Target, a YlxP-like protein from Bacillota: MMVGVCFMTVMMYEPNSLKEKRHILKSIIERIKSRFNVSIAEVGQQDKWQIAEIGFSCVSNSRRHADEMINEVIKFIERDGRVDITQCEVEIS

Starting antibody Fv: VH: QVQLVQSGAEVKKPGASVKVSCKASGYKFTGYKMNWVRQATGQGLEWMGWMWPSTGLPGYAQKFQGRVTMTRNTSISTAYMELSSLRSEDTAVYYCARAGPFEDSPDSLGLDVWGQGTTVTVSS VL: QSVLTQPPSVSAAPGQKVTISCSGSSSNIGNRGIYWYQQLPGTAPKLLIYSNSNRPSGIPDRFSGSKSGTSATLGITGLQTGDEADYYCGTYLKDDTKYMVFGGGTKLTVL

Backbone model:
């Protein structure tokens, strides 16, 4: 059994409040949940309105499949113009 | 001390490929996006693309899509840029540069550390 | 074709002040920050200003940056001969491609 984990920091330009930040993050997270078989959440910086820490994980029987799924989720986030990924760490164990 | 050290100068013929290396030290290599920028003699800076070292995932400038490959070897903290089907207009200095958050500002995407540059000359 | 327009050259005497402009459009700059790079002769570029107006550690406060709408300005006071360099503005495009782009560069001469 392989577990892939990704931690990332994202920056958002547009929110002027925590409510606006949460709206953007909720939108991104729900779209990812609907397209990918991953567990995903905001995991830090909940008190900042331009910064978020996002974590997601997947389970696979193959390192290659876990890596491919992680890459597809990262690409999905990279295409979203509302956020920029500023740090990204991946571990597959 | 944060540092990026690149491979030495290359001379290539048209149609060949070149692969430039960029060895990182003094920071967590996998934590920062790596960028490649080139500069022809007497010209400005031209962004070629980025690559996330933790996954190997790249994003290429449209101009180079199909000719450039950006990779890494995390065990030796080294990034690579390979450019194929070389032409004389590819003669330039090629830089690697990391992007990422500064000490107290996670929102920075500036290229805060640059390699020394690798001169690639394409001539027949 | 440059998305960001800079004057090709500027000059001023030692001790003087100079400004370098960087102009874009609403379709390409938006809310993303403007970055400035200094390239001394024969060397790699060095980050001078990030996110419009912030200085990295080690950059003296005689270097300043500002942004208004789709234009940005690098200011240098107390000019020194060692400031002779090429200066580039840069940003990330507003759209979903997030391509990094640079201005054409400005050569500063200290006379």
């Amino acid at each position: 059994m392989m577990v892939g984990v990704c931690f990332m920091t994202v920056m958002m330009y547009e929110p002027n409040s925590l409510k606006e930040k949460r709206h953007i993050l909720k939108s991104i997270i729900e779209r990812i949940k609907s397209r990918f078989n991953v567990s995903i959440a905001e995991v830090g910086q909940q008190d900042k309105w331009q910064i978020a820490e996002i974590g997601f994980s997947c389970v696979s029987n193959s390192r290659r499949h876990a890596d491919e799924m992680i890459n597809e989720v990262i690409k999905f986030i990279e295409r979203d113009g509302r956020v920029d990924i500023t740090q990204c760490e991946v571990e597959i164990s | 001390q944060v540092q990026l050290v690149q491979s030495g100068a290359e001379v290539k013929k048209p149609g060949a490929s070149v692969k430039v290396s960029c060895k990182a030290s003094g920071y967590k290599f996998t934590g920062y996006k790596m960028n490649w920028v080139r500069q022809a003699t007497g010209q400005g800076l031209e962004w070629m693309g980025w690559m996330w070292p933790s996954t190997g995932l790249p994003g290429y400038a449209q101009k180079f899509q199909g000719r450039v490959t950006m990779t890494r070897n995390t065990s030796i903290s080294t990034a690579y840029m390979e450019l194929s089907s070389l032409r004389s207009e590819d003669t330039a200095v090629y830089y690697c540069a990391r992007a990422g958050p500064f000490e107290d500002s996670p929102d920075s995407l500036g290229l805060d550390v640059w390699g020394q540059g690798t001169t690639v000359t394409v001539s027949s | 074709q440059s998305v960001l327009t800079q004057p090709p050259s500027v000059s001023a005497a030692p001790g003087q002040k100079v400004t370098i402009s960087c102009s874009g459009s609403s379709s390409n700059i938006g809310n993303r920050g403007i970055y400035w790079y200094q390239q001394l002769p024969g060397t790699a570029p060095k980050l001078l200003i990030y996110s419009n107006s912030n200085r990295p550690s080690g950059i003296p406060d005689r270097f300043s940056g500002s942004k208004s709408g789709t234009s940005a300005t690098l200011g240098i006071t107390g000019l020194q001969t060692g400031d002779e360099a090429d200066y580039y503005c840069g940003t990330y495009l507003k759209d979903d491609t997030k391509y990094m782009v640079f201005g054409g560069g400005t050569k500063l001469t200290v006379l």

The site spans a target helix (N71 to R79), a strand (D84 to E91), and nearby residues including M11, Y13 and I51. Antibody residues carry H: or L: for the heavy or light chain, target residues have no prefix, and numbering is sequential along each chain. All structures and binding outcomes are computed predictions, not measurements. Each mutant is compared with the parent sequence, the best design so far.

## Mutant 1

Problem: L:R32 lies against Y13 and forms a salt bridge with D84. In what direction, if any, does L:R32W move predicted binding?

Solution: Sharply downward. No reliable pose emerges, suggesting that an aromatic ring cannot replace the charge pair.

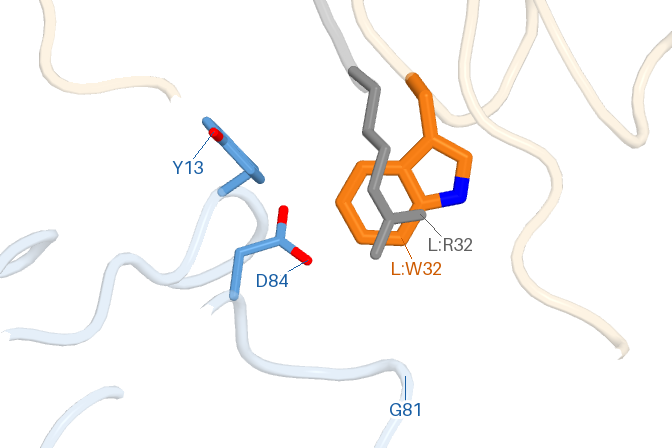
L:R32W near Y13, G81 and D84, with the old side chain gray, the new one orange and target residues blue. These views use one predicted model apiece and draw its polar contacts as dashes; a bond that most other predictions lack is treated as absent in the text.

## Mutant 2

Problem: H:T30 only grazes C88. Does H:T30R gain or lose predicted affinity?

Solution: It gains greatly, and the replacement enters the parent sequence. Arginine hydrogen-bonds to the V90 backbone, while H:S54 settles against E89. The longer side chain probably helps by reaching the strand.

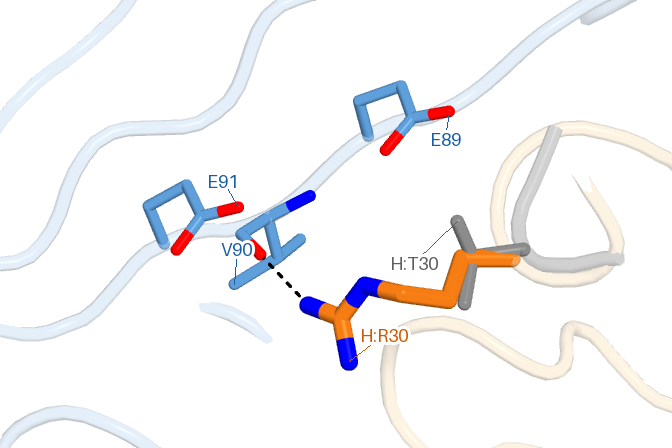
H:T30R with target E89, V90 and E91.

## Mutant 3

Problem: H:S54 hydrogen-bonds to the C88 backbone and touches E89 and V90. Does H:S54A enhance modelled binding?

Solution: No, it reduces it. Alanine keeps only the V90 contact. Losing the hydroxyl seems to outweigh a new bond from H:Y32 to Q87.

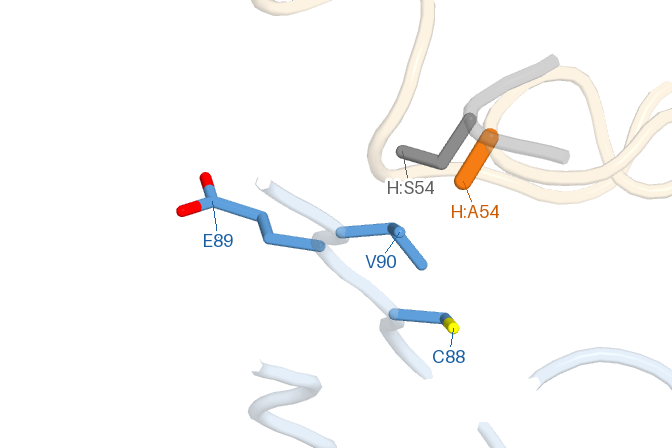
H:S54A with target C88, E89 and V90.

## Mutant 4

Problem: L:R32 touches Y13, pairs with D84 and, in this parent, bonds to the G81 backbone. Is L:R32Y predicted to make a weaker or stronger partner?

Solution: Much weaker, it appears. Tyrosine retains only Y13, and two heavy-chain contacts lapse. As with tryptophan, the missing positive charge is a likely cause.

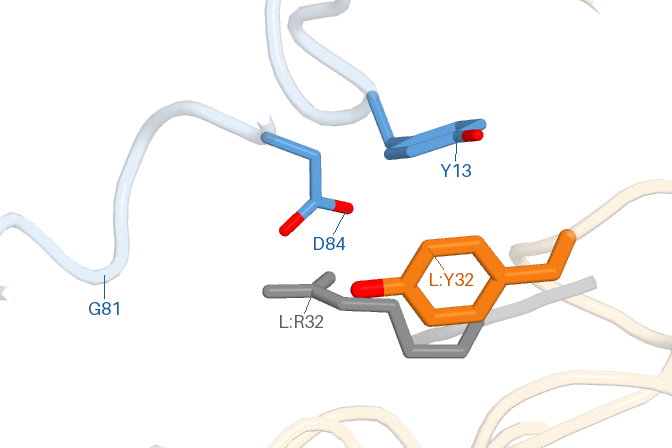
L:R32Y with target Y13, G81 and D84.

## Mutant 5

Problem: H:W52 hydrogen-bonds to E78 and covers I85 through C88. Which way, if any, does H:W52D move computed binding?

Solution: Far downward, with no dependable pose. Aspartate removes a broad packing surface and may also repel E78.

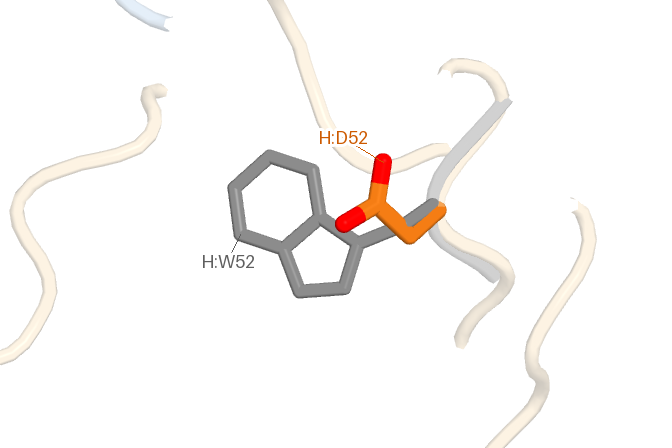
H:W52D, with the old binder overlaid on the new pose.

## Mutant 6

Problem: L:Y35 just brushes Y13. Does L:Y35L gain or lose expected affinity?

Solution: It loses heavily. Leucine makes no lasting target contact. Although new contacts form elsewhere, H:L57 leaves I74, H:D107 leaves M11 and H:L109 leaves D84, so the tyrosine may help position the binding loops.

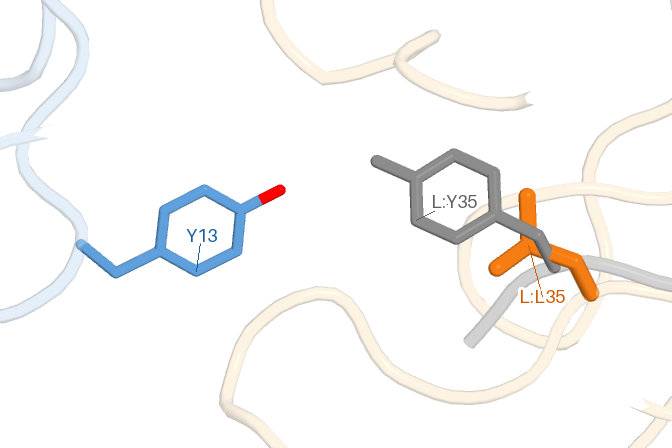
L:Y35L with target Y13.

## Mutant 7

Problem: H:L109 rests against D84. Does H:L109F enhance predicted binding?

Solution: No, it greatly reduces it. Phenylalanine keeps D84 and adds Y13, so the contacts do not explain the loss.

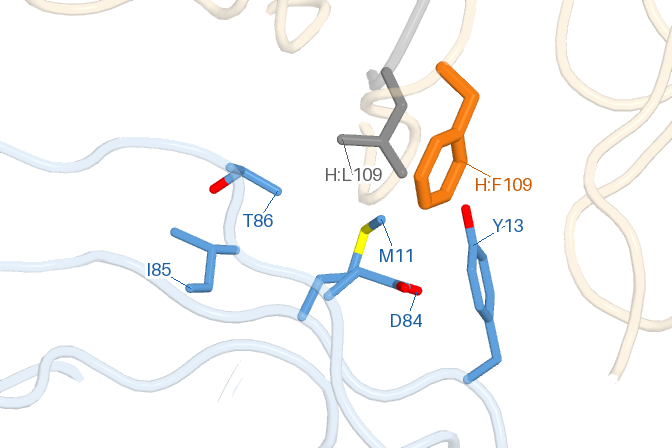
H:L109F with target M11, Y13, D84 and T86.

## Mutant 8

Problem: L:K98 hydrogen-bonds to the backbones of E78, D80 and V83, and lies against D84 in a salt bridge. Is L:K98R modelled as a weaker or stronger partner?

Solution: Weaker. Arginine merely touches E78. Charge alone seems insufficient: lysine's compact ammonium group probably fits among the backbone carbonyls better than a flat guanidinium.

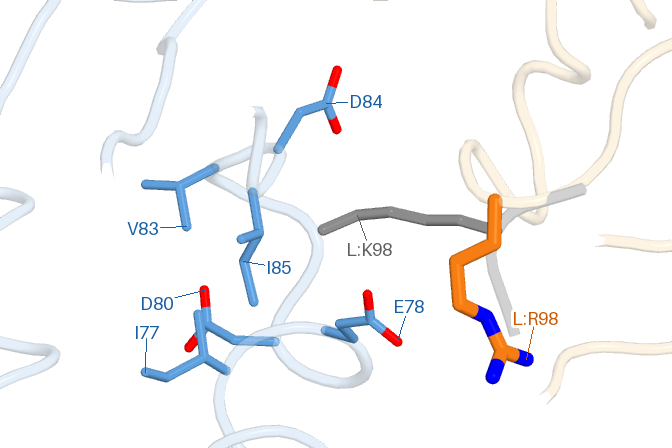
L:K98R with target E78, D80, V83 and D84.

## Mutant 9

Problem: The H:G31 backbone hydrogen-bonds to E89 and to the C88 backbone. In what direction, if any, does H:G31H move predicted binding?

Solution: It stays about level, and the parent sequence keeps glycine. Histidine preserves the C88 bond and both touches and bonds to E89. Backbone pairing may matter more here than the side chain.

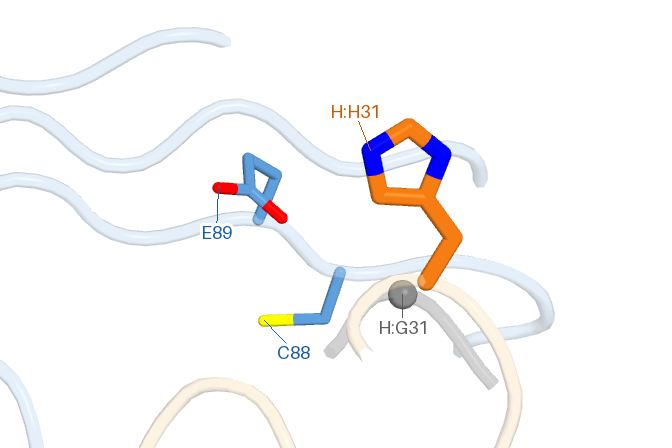
H:G31H with target C88 and E89.

## Mutant 10

Problem: H:T55 hydrogen-bonds to N71 and touches V90. Does H:T55Y gain or lose computed affinity?

Solution: It loses a great deal. Tyrosine meets N71, I74 and C88 without the hydrogen bond. H:K33 loses its E78 salt bridge and H:L57 leaves I74, suggesting that the ring crowds its neighbours.

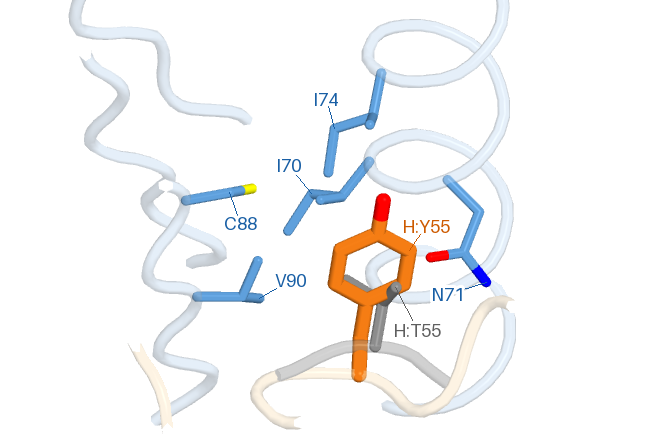
H:T55Y with target N71, I74, C88 and V90.

## Mutant 11

Problem: L:K98 engages D84 and the backbones of E78, D80 and V83. Does L:K98Y enhance modelled binding?

Solution: No, it reduces it severely, despite a new bond from L:Y35 to Y13. The introduced tyrosine only leans on E78, presumably because it supplies neither lysine's charge nor its multiple hydrogen bonds.

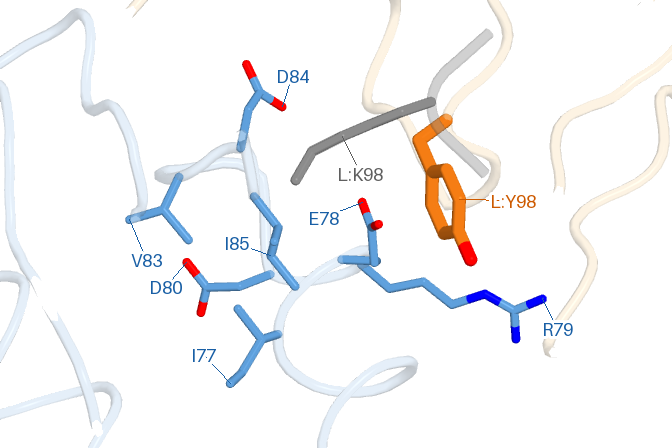
L:K98Y with target E78, D80, V83 and D84.

## Mutant 12

Problem: H:W52 bridges E78 on the helix and I85 through C88 on the strand. Is H:W52V expected to make a weaker or stronger partner?

Solution: Far weaker, and no convincing pose forms. Valine is hydrophobic but probably too small to span the gap, and its side chain cannot hydrogen-bond.

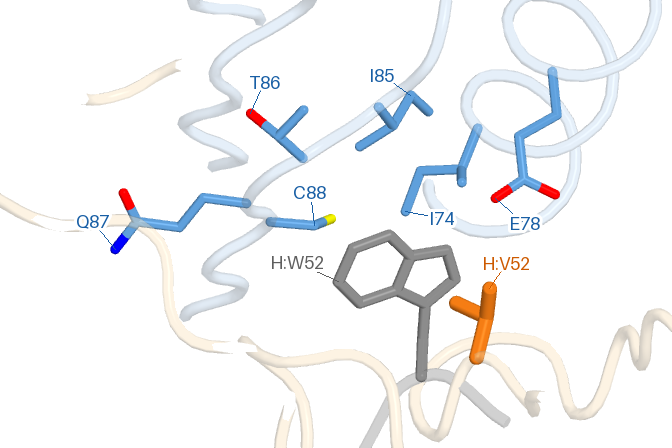
H:W52V with target I74, E78 and I85 through C88.

## Mutant 13

Problem: H:L57 sits against I74 and K75. Which way, if any, does H:L57K move predicted binding?

Solution: Steeply downward, leaving the pose uncertain. A positive charge likely suits neither nonpolar I74 nor like-charged K75.

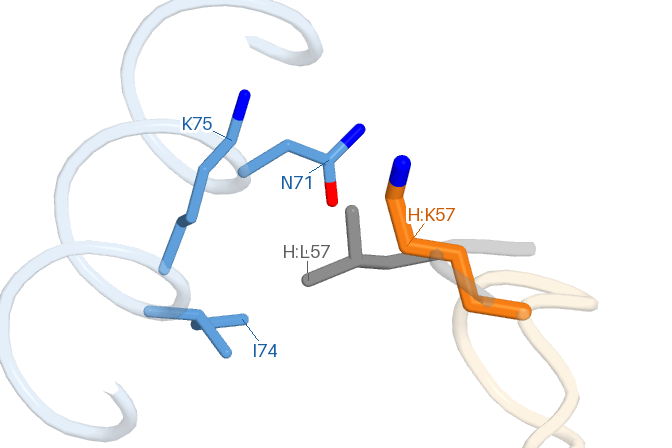
H:L57K with target N71, I74 and K75.

## Mutant 14

Problem: H:T55 bonds to N71 and contacts V90. Does H:T55F gain or lose modelled affinity?

Solution: It loses heavily. Phenylalanine touches only I74, which H:L57 gives up, and H:S54 leaves E89. As with tyrosine, the ring seems too bulky.

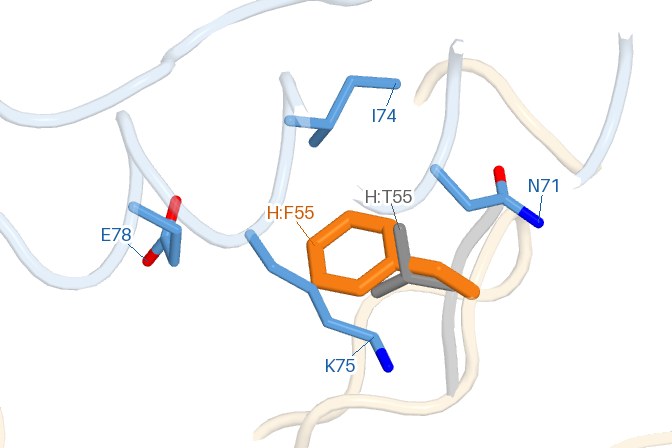
H:T55F with target N71, I74, K75 and E78, the old binder overlaid on the new pose.

## Mutant 15

Problem: H:D107 touches M11. Does H:D107P enhance predicted binding?

Solution: Yes, and the replacement joins the parent sequence. Proline nestles against I51 and T86, while H:Y32 touches and bonds to Q87. A nonpolar ring plausibly suits this largely hydrophobic patch better than a carboxylate.

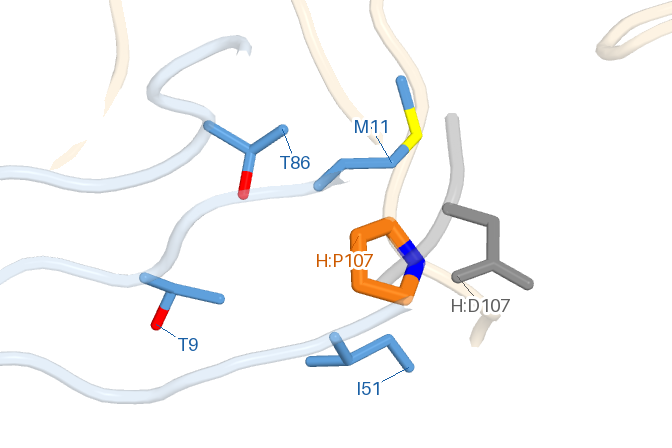
H:D107P with target T9, M11, I51 and T86.

## Mutant 16

Problem: L:G33 scarcely reaches Y13. Is L:G33P computed to make a weaker or stronger partner?

Solution: Stronger, it appears, and it is carried forward. Proline rests on Y13. Salt bridges form from L:K94 to E14 and from H:R30 to E91, and L:K98 touches G81, though L:R32 loses its bond there. Added packing and a stiffer loop may both contribute.

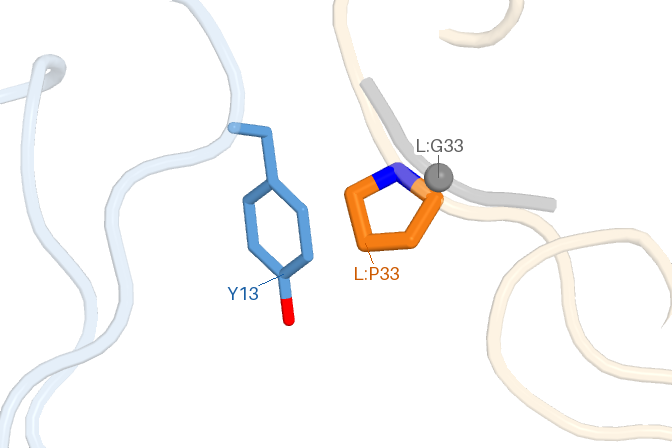
L:G33P with target Y13.

## Mutant 17

Problem: H:W52 still bonds to E78 and covers I85 through C88. In what direction, if any, does H:W52R move predicted binding?

Solution: Downward. Arginine touches E78 and I85, forming a salt bridge to the first and bonding to the backbone of the second, but leaves T86 through C88. H:R30 trades V90 and E91 for D67. Charge pairing apparently cannot fully replace the indole's packing.

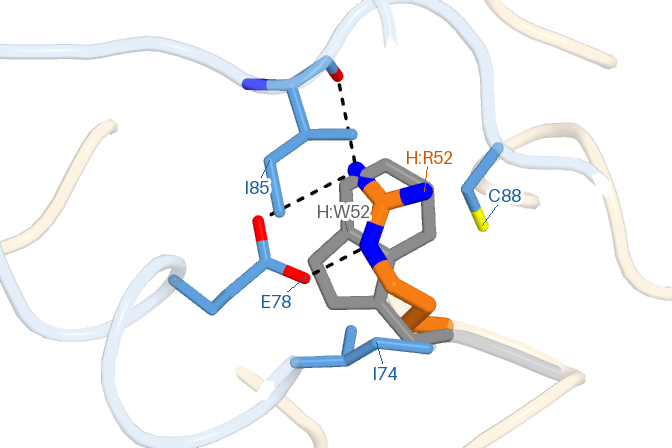
H:W52R with target I74, E78, I85 and C88, the old binder overlaid on the new pose.

## Mutant 18

Problem: H:S54 now touches E89 and hydrogen-bonds to the V90 backbone. Does H:S54W gain or lose expected affinity?

Solution: It loses greatly. Tryptophan only rests on V90, while H:R30 releases V90 and E91, and H:W50 leaves E78. As with alanine, the hydroxyl is gone, and the added bulk probably displaces neighbours.

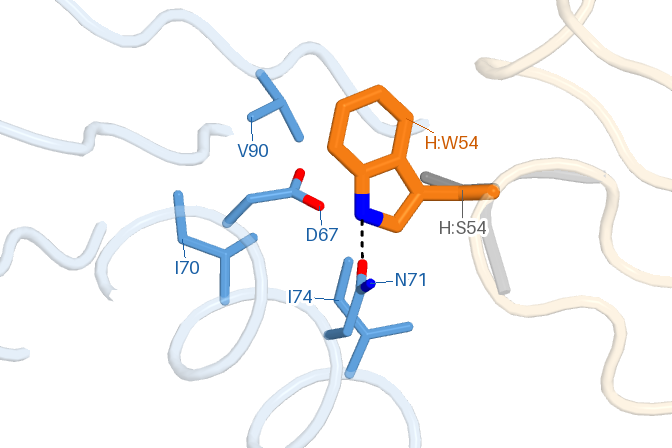
H:S54W with target D67, N71, I74 and V90, the old binder overlaid on the new pose.

## The resulting design

The best design combines H:T30R, H:D107P and L:G33P and is predicted to bind far better than the start.

Its sequence: VH: QVQLVQSGAEVKKPGASVKVSCKASGYKFRGYKMNWVRQATGQGLEWMGWMWPSTGLPGYAQKFQGRVTMTRNTSISTAYMELSSLRSEDTAVYYCARAGPFEDSPPSLGLDVWGQGTTVTVSS VL: QSVLTQPPSVSAAPGQKVTISCSGSSSNIGNRPIYWYQQLPGTAPKLLIYSNSNRPSGIPDRFSGSKSGTSATLGITGLQTGDEADYYCGTYLKDDTKYMVFGGGTKLTVL

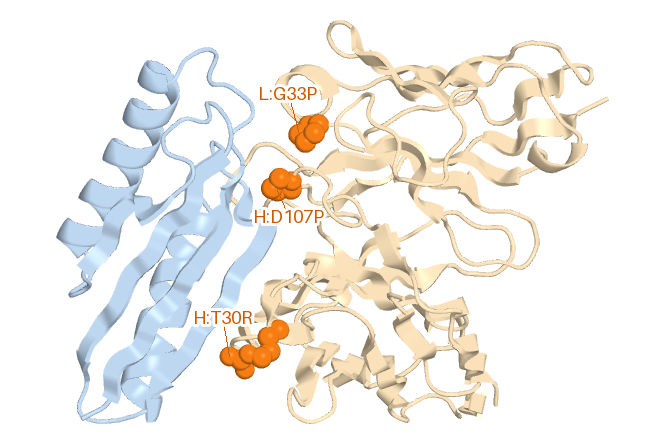
The whole final complex, with the target pale blue, the binder pale orange and side chains that differ from the start as orange spheres.

The predictions favor tryptophan at H:52 to span helix and strand, with leucine at H:57 against I74 and K75. Along the strand, they favor the reach of H:R30 and the small hydroxyl side chains of H:S54 and H:T55, while H:31 pairs through its backbone as either glycine or histidine. Near D84 they prefer positive charge, specifically arginine at L:32 and lysine at L:98. Prolines at H:107 and L:33 suit the patches around I51 and Y13, respectively.

They disfavor aromatic replacements at H:54, H:55, H:109, L:32 and L:98, lysine at H:57, and leucine in place of L:Y35, which seems to matter despite making little direct contact.